Client: The site I'm interested in features an arginine whose backbone pairs with a strand of my binder while its side chain meets the binder's helix. The target is Sm protein G from Ogataea, and the design is a 72-residue minibinder.

The target sequence is: MVSTPELKKFVDKNLKITLNSSRVVRGRLAGYDLFLNLNLSDAVELITNKQSTDEVKVGSCIIRGNSVISIEPVE

The starting design is: GEEVVLAEVRRVMRELGLNPDDHIIEIEEEVEKPNGTDYIAAAVDKRSGKIYRFYLYVDENGNAKVDIVRPQ

Folding the sequences together gives this model.
Amino acid sequence: MVSTPELKKFVDKNLKITLNSSRVVRGRLAGYDLFLNLNLSDAVELITNKQSTDEVKVGSCIIRGNSVISIEPVE
Amino acid sequence: GEEVVLAEVRRVMRELGLNPDDHIIEIEEEVEKPNGTDYIAAAVDKRSGKIYRFYLYVDENGNAKVDIVRPQ
């Protein structure tokens, strides 16, 4: 779980975010709120099937903070 | 099933400052997985036609959670 002070360093960075649902999203962090909901731009969902990973465009979206397992920069 | 999904969508809408009663809310997709079921629900504002899509996961115990909200 990433706290609010740690999110400040990730603004404008491309992040790979893993969710409790096992969904994985990659996008640029445009902002966040006090509840750690994340506003992403240019986001895609990464869907892994056996030996391939497909990218499905999501665009601008809000990631619910209580669903986040991990955040990693991908630059 | 669907009742839990729609209830969770309405709850998250209120957290985001949206009034669920001003929207038509429908489930657009349902995909079963080994450990639960993925859903996509759409909320369409009755007046403006603006659409929000909610990505949800319902686990084996029937617990529903919105993890992604996509304004259109």

Consultant: All the structures and binding effects we discuss are computed with a model, not measured. Your arginine is target Arg64, on the strand that runs alongside the binder's fourth strand. Nearby, target Asn20, Ser21 and Arg23 face side chains from the binder's sheet. We'll call the best design so far the template, beginning with your starting sequence.

Client: Does the Glu15 to Gly mutant show enhanced affinity over the template?

Consultant: No, predicted affinity is comparable, and the template stays. Glu15, in the binder's first helix, forms a salt bridge with target Arg64, whereas glycine makes no lasting contact. Binder Val12 also leaves Arg64, and binder Lys65 loses its hydrogen bond to target Asn20. The salt bridge appears dispensable here.

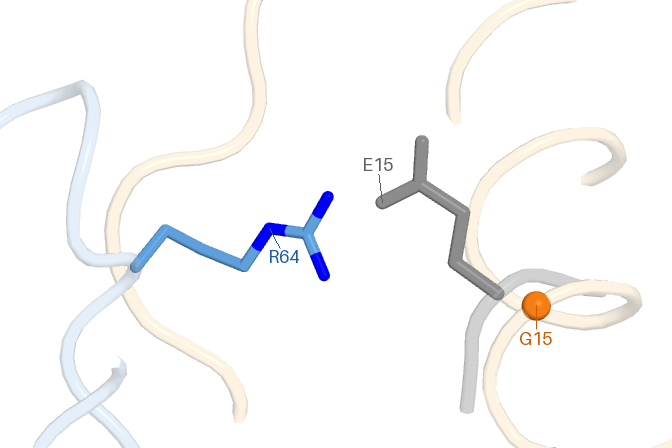
Binder Glu15 to Gly beside target Arg64, with the old side chain in gray, the new one in orange and target residues in blue. These views use one predicted model apiece and draw its polar contacts as dashes; the discussion ignores those that don't recur across predictions.

Client: Tell me whether Ile68 to Tyr raises, lowers or preserves binding.

Consultant: It raises predicted binding greatly, and this mutant becomes the template. On the fourth strand, isoleucine rests against target Leu19, Cys61 and Ile63. Tyrosine gives up Leu19, keeps the others, reaches target Val25 and Val58, and hydrogen bonds to target Glu45. Elsewhere, binder Lys33 gains a hydrogen bond to the target's Ser21 backbone, and binder Asp67 gains one to target Ser67, while binder Lys65 lets go of target Asn20 and Ser67. A longer side chain probably suits this largely hydrophobic patch.

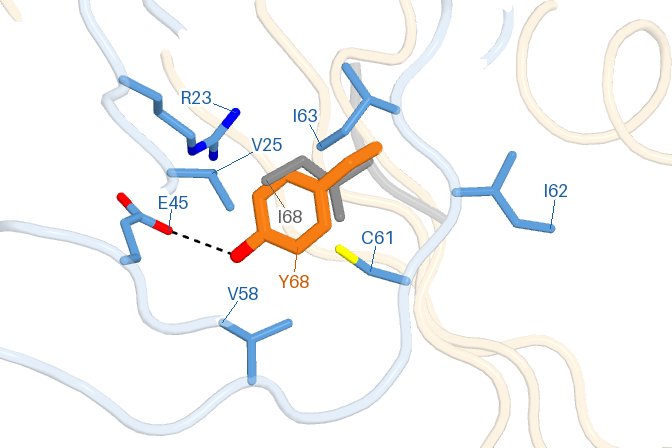
Binder Ile68 to Tyr among target Val25, Glu45, Val58, Cys61 and Ile63.

Client: Relative to the template, is Asp67 to Ala a tighter or a looser binder?

Consultant: Looser, by prediction, so we keep aspartate. From the fourth strand, it touches target Leu19, hydrogen bonds to target Ser21 and Ser67, and forms a salt bridge with target Arg23. Alanine retains only the backbone pairing with target Arg64. Hydrogen bonds from binder Lys33 to Ser21 and binder Leu56 to Arg23 also vanish, suggesting that a polar side chain here supports a wider network.

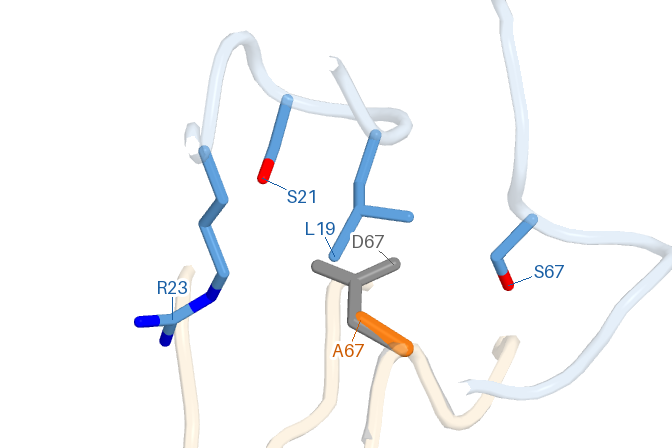
Binder Asp67 to Ala with target Leu19, Ser21, Arg23 and Ser67.

Client: Does Val69 to Leu enhance affinity?

Consultant: No, modelled affinity is comparable, and valine stays. Either residue pairs its backbone with target Ile62 from the fourth strand, and leucine also leans on that residue. Binder Lys65 and Arg70 pick up target Ser67 and Cys61 respectively, while binder Tyr55 slips off target Arg23. The added packing brings no evident net benefit.

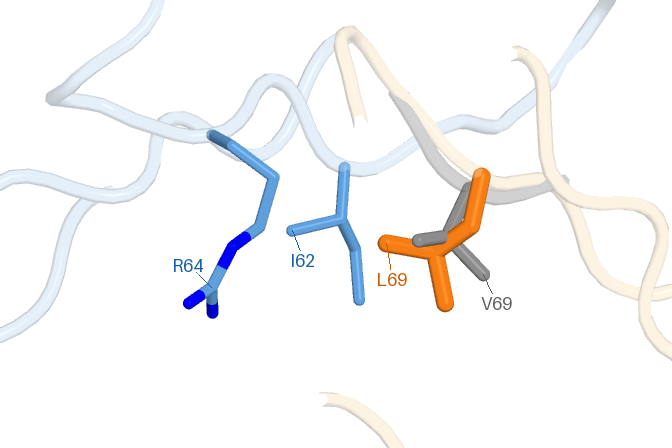
Binder Val69 to Leu next to target Ile62 and Arg64.

Client: Would Asp67 to Glu raise, lower or preserve binding?

Consultant: It is predicted to raise it, so Glu67 joins Tyr68 in the template. Glutamate keeps the links to target Leu19, Ser21, Arg23 and Arg64, and adds hydrogen bonds to the backbone of target Asn20 and Ser21. It also nestles against target Ser21 and Ser67, though the hydrogen bond to Ser67 goes. Binder Tyr57 gains target Asn20, while binder Val66 and Tyr68 lose target Arg64 and Val58 respectively. The extra methylene plausibly brings the carboxylate within reach of the loop's backbone.

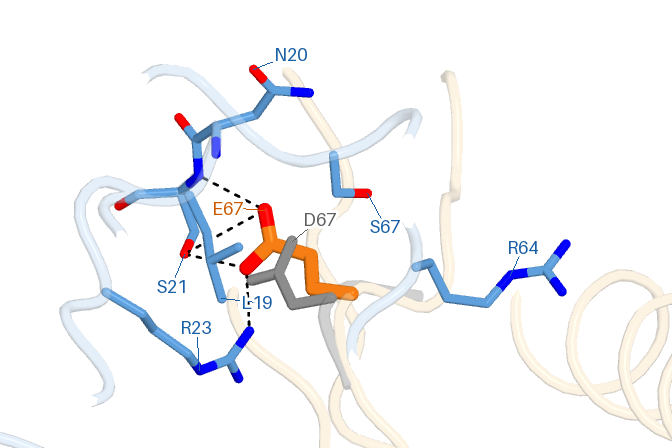
Binder Asp67 to Glu with target Leu19, Asn20, Ser21, Arg23, Arg64 and Ser67.

Client: Is Tyr57 to Asn tighter or looser than the template?

Consultant: Looser in the model, and it isn't kept. Tyrosine on the third strand covers target Asn20 and Ser21, but asparagine reaches only Ser21, and binder Glu67 loses its bond to the Asn20 backbone. New contacts from binder Lys65 to target Ser67 and binder Tyr68 to target Val58 don't compensate. The ring may help seat the target's loop.

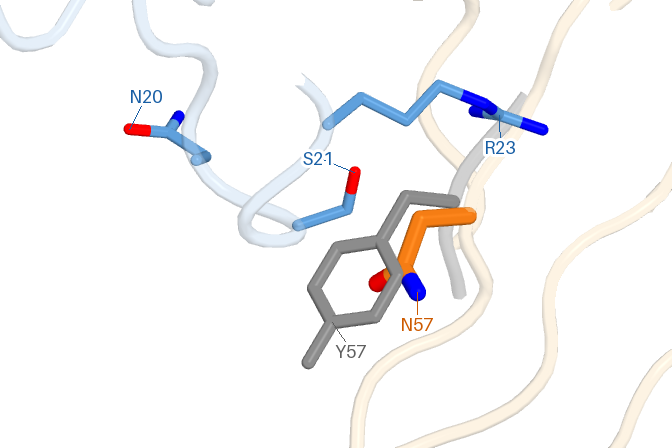
Binder Tyr57 to Asn near target Asn20, Ser21 and Arg23.

Client: Does the Tyr55 to Phe mutant have enhanced affinity?

Consultant: No, expected affinity is diminished, so tyrosine remains. This third-strand residue lies against target Arg23, which phenylalanine only grazes. Since the substitution removes just a hydroxyl, a polar tip seems useful beside the charged arginine.

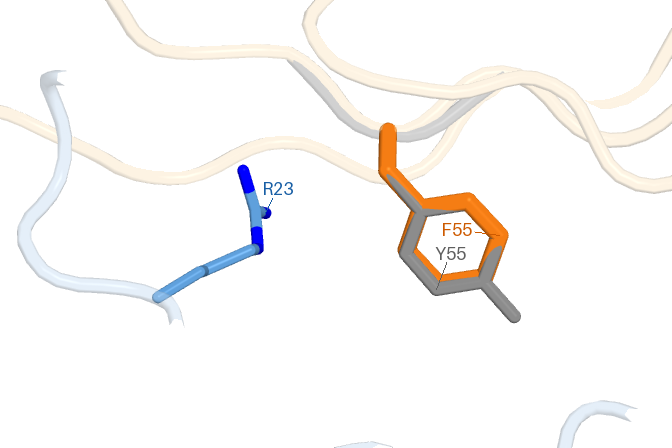
Binder Tyr55 to Phe beside target Arg23.

Client: Does Lys33 to Arg raise, lower or preserve binding?

Consultant: It lowers predicted binding sharply, and the template is unchanged. Lysine on the first strand hydrogen bonds to the backbone of target Ser21, while arginine finds no stable partner. Binder Tyr57 also loses target Asn20, although binder Tyr68 gains target Arg23. The charge is the same, so the broader guanidinium group may fit poorly at this loop.

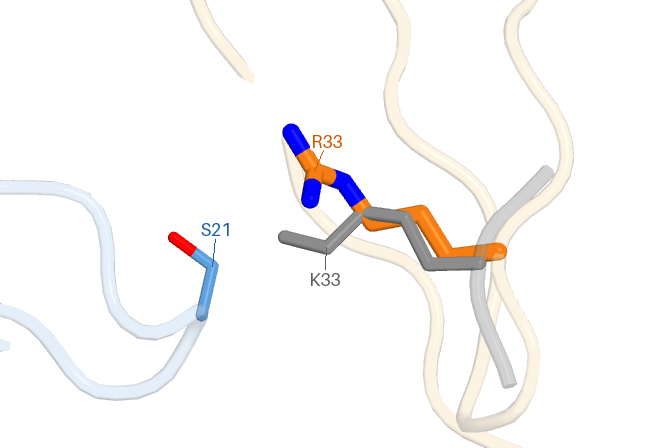
Binder Lys33 to Arg near target Ser21.

Client: And Pro71 to Ile, tighter or looser?

Consultant: Neither; computed affinity roughly matches the template, which keeps proline. At the end of the fourth strand, proline only brushes target Ser60 and Cys61. Isoleucine, which has the amide hydrogen proline lacks, pairs its backbone with Ser60 and contacts target Ile62. Binder Tyr68 also regains target Val58. These contacts don't explain the lack of improvement.

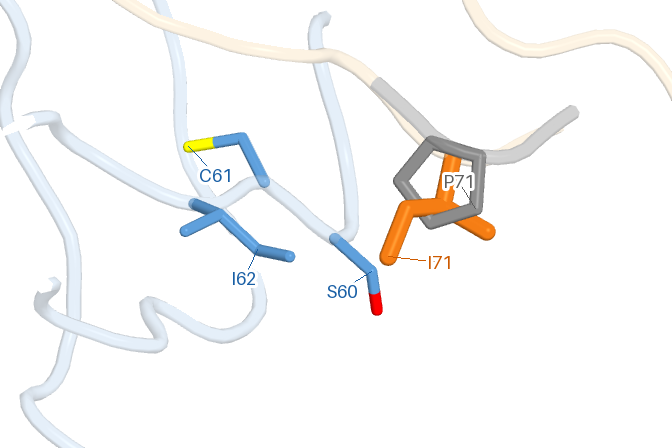
Binder Pro71 to Ile alongside target Ser60, Cys61 and Ile62.

Client: Does Asp38 to Tyr improve on the template's affinity?

Consultant: No, predicted affinity is diminished, so aspartate stays. On the second strand, it sits against target Arg23. Tyrosine does too, and also touches target Ser21 and hydrogen bonds to its backbone, while binder Tyr68 gains Arg23. However, binder Lys33 loses its own bond to Ser21, and binder Tyr57 loses target Asn20. The ring may displace better partners, and removing a negative charge near Arg23 could add to the cost.

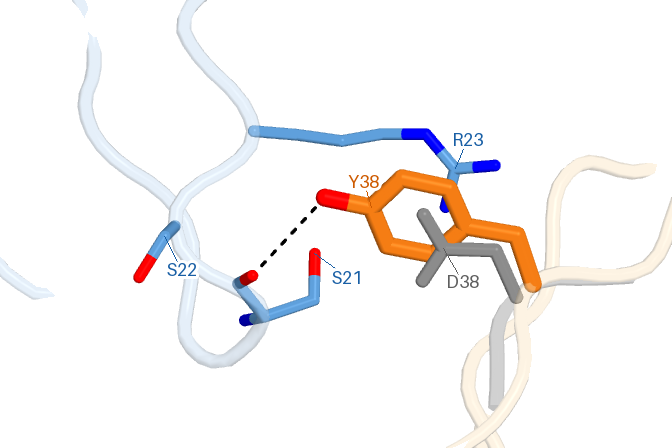
Binder Asp38 to Tyr with target Ser21, Ser22 and Arg23.

Client: Tell me whether Tyr68 to Met raises, lowers or preserves binding.

Consultant: It raises modelled binding, so the template now carries Met68 with Glu67. Methionine keeps target Cys61 and Ile63 but drops target Val25 and the hydrogen bond to target Glu45. Target Arg23 also loses its packing with binder Asp38, its hydrogen bond with binder Leu56 and its salt bridge with binder Glu67. Those losses don't explain a gain. Perhaps a flexible, unbranched chain fits the patch more comfortably than either a rigid ring or the shorter, branched isoleucine.

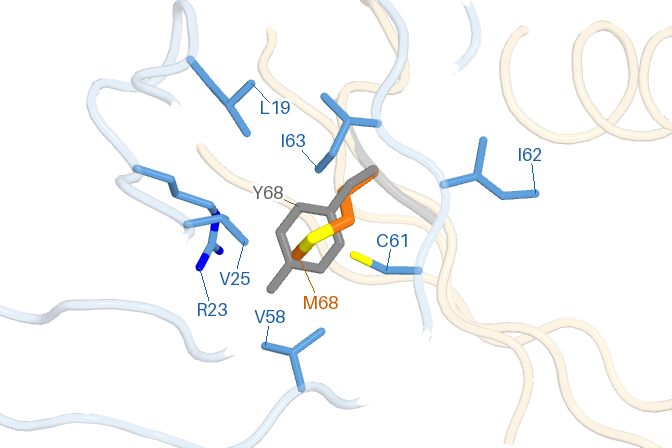
Binder Tyr68 to Met among target Leu19, Val25, Val58, Cys61 and Ile63.

Client: Against that template, is Tyr55 to Glu tighter or looser?

Consultant: Neither; predicted affinity is about level, and we retain tyrosine. Packing against target Arg23 gives way to a salt bridge, while binder Asp38 loses its own bridge to that arginine. Binder Glu15 gains target Phe35 and binder Val66 gains target Arg64 and Ser67, but binder Arg70 loses its hydrogen bond to target Val58. It looks like an even trade and, together with the phenylalanine mutant, suggests that this position prefers a polar end.

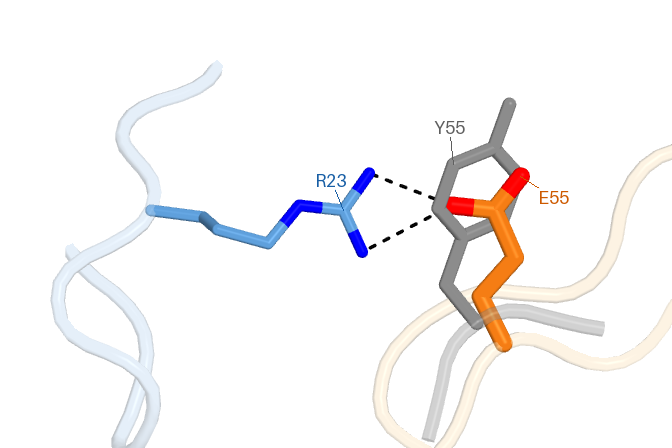
Binder Tyr55 to Glu beside target Arg23.

Client: Does Val12 to Lys show enhanced affinity?

Consultant: No, computed affinity is greatly diminished, and valine is kept. From the first helix, valine offers target Arg64 a nonpolar surface to rest on. Lysine replaces that with a nearby positive charge. Repulsion and lost packing are the likely causes, even though the similarly charged binder Arg11 is no longer close to Arg64.

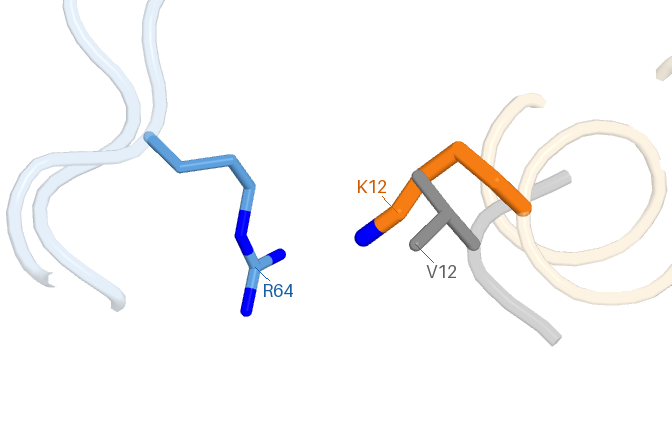
Binder Val12 to Lys beside target Arg64.

Client: Would Glu67 to Asp now raise, lower or preserve binding?

Consultant: It lowers predicted binding by a wide margin, so glutamate stays. Aspartate keeps target Leu19, the Ser21 side-chain hydrogen bond and the Arg64 pairing, but loses target Ser67 and the bonds to the Asn20 and Ser21 backbone. It forms a salt bridge with target Arg23 as binder Asp38 loses one. Binder Lys33 releases Ser21 and binder Tyr57 releases Asn20, and new contacts from binder Lys65 to target Asn20, Asn66 and Ser67 don't make up the difference. Reaching the loop's backbone seems to matter more than bridging to Arg23.

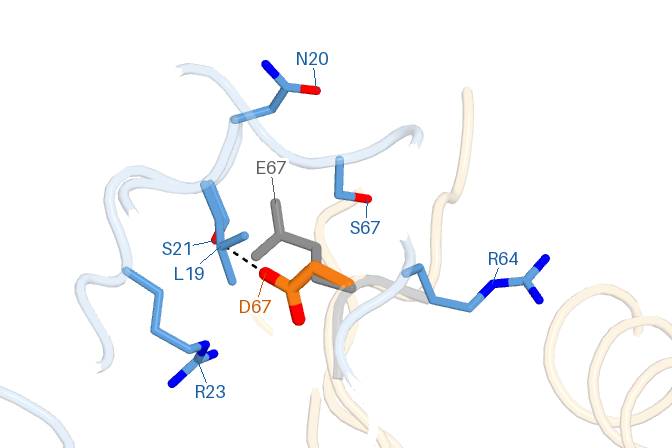
Binder Glu67 to Asp with target Leu19, Asn20, Ser21, Arg23, Arg64 and Ser67.

Client: Is the Val66 to Gln mutant a tighter or a looser binder?

Consultant: Much looser, according to the prediction, and it isn't adopted. This fourth-strand valine only skims target Arg64, Asn66 and Ser67. Glutamine presses against Arg64 and binder Val69 gains packing with target Ile62, but binder Val12 loses Arg64. Glutamine may draw the arginine off the helix, or support the strand less well than valine does.

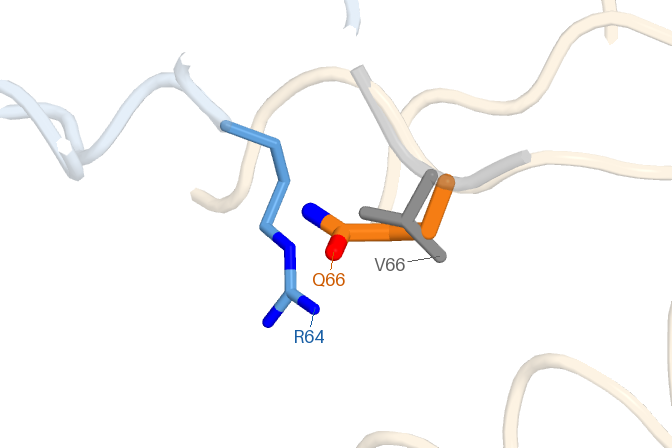
Binder Val66 to Gln near target Arg64.

Client: Does Leu16 to Trp enhance affinity over the template?

Consultant: No, expected affinity is diminished, so leucine remains. In the first helix, leucine hardly reaches target Ile62, whereas tryptophan lies against it. That added contact doesn't account for the decline, though the large ring may be hard to accommodate.

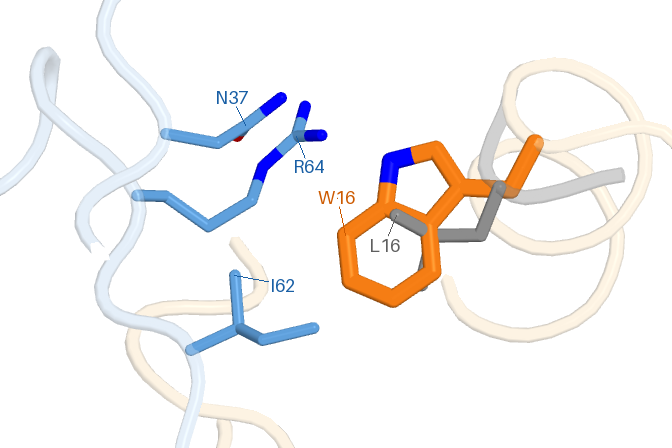
Binder Leu16 to Trp with target Asn37, Ile62 and Arg64.

Client: Which design comes out best overall?

Consultant: The one carrying Asp67 to Glu and Ile68 to Met, the latter reached by way of tyrosine. It is predicted to bind far better than the start, and its interface is modelled with confidence.

Its sequence is: GEEVVLAEVRRVMRELGLNPDDHIIEIEEEVEKPNGTDYIAAAVDKRSGKIYRFYLYVDENGNAKVEMVRPQ

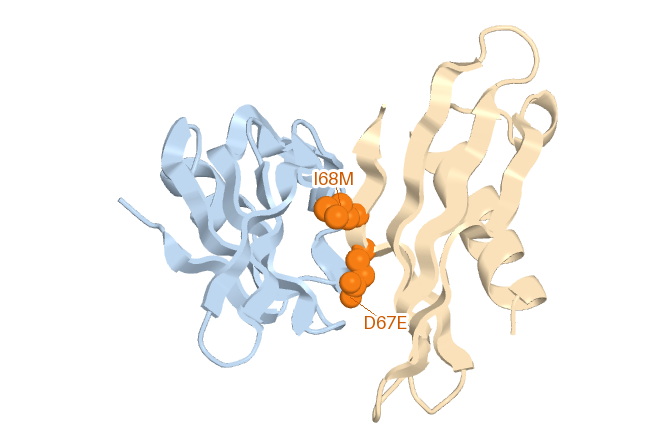
The whole final complex, with the target in pale blue, the binder in pale orange and the changed side chains, Glu67 and Met68, as orange spheres.

Client: So what does this target want from a binder?

Consultant: The predictions favor a strand whose positions 67 and 69 pair with the backbone of target Arg64 and Ile62. Binder position 67 does best with glutamate, long enough to reach the backbone of target Asn20 and Ser21, and position 68 with a flexible hydrophobic methionine against target Cys61 and Ile63. They also favor binder Lys33 and Tyr57 at the target's loop, an acidic Asp38 and a polar-tipped residue 55 beside target Arg23, and small nonpolar valines at binder positions 12 and 66 around target Arg64.

They argue against shortening binder residue 67 or 57, placing a positive charge at 12, or adding bulk at 16, 33, 38 or 66. Extra contacts alone don't ensure better predicted binding, especially when they come at the expense of those holding the target's Ser21 loop or Arg64.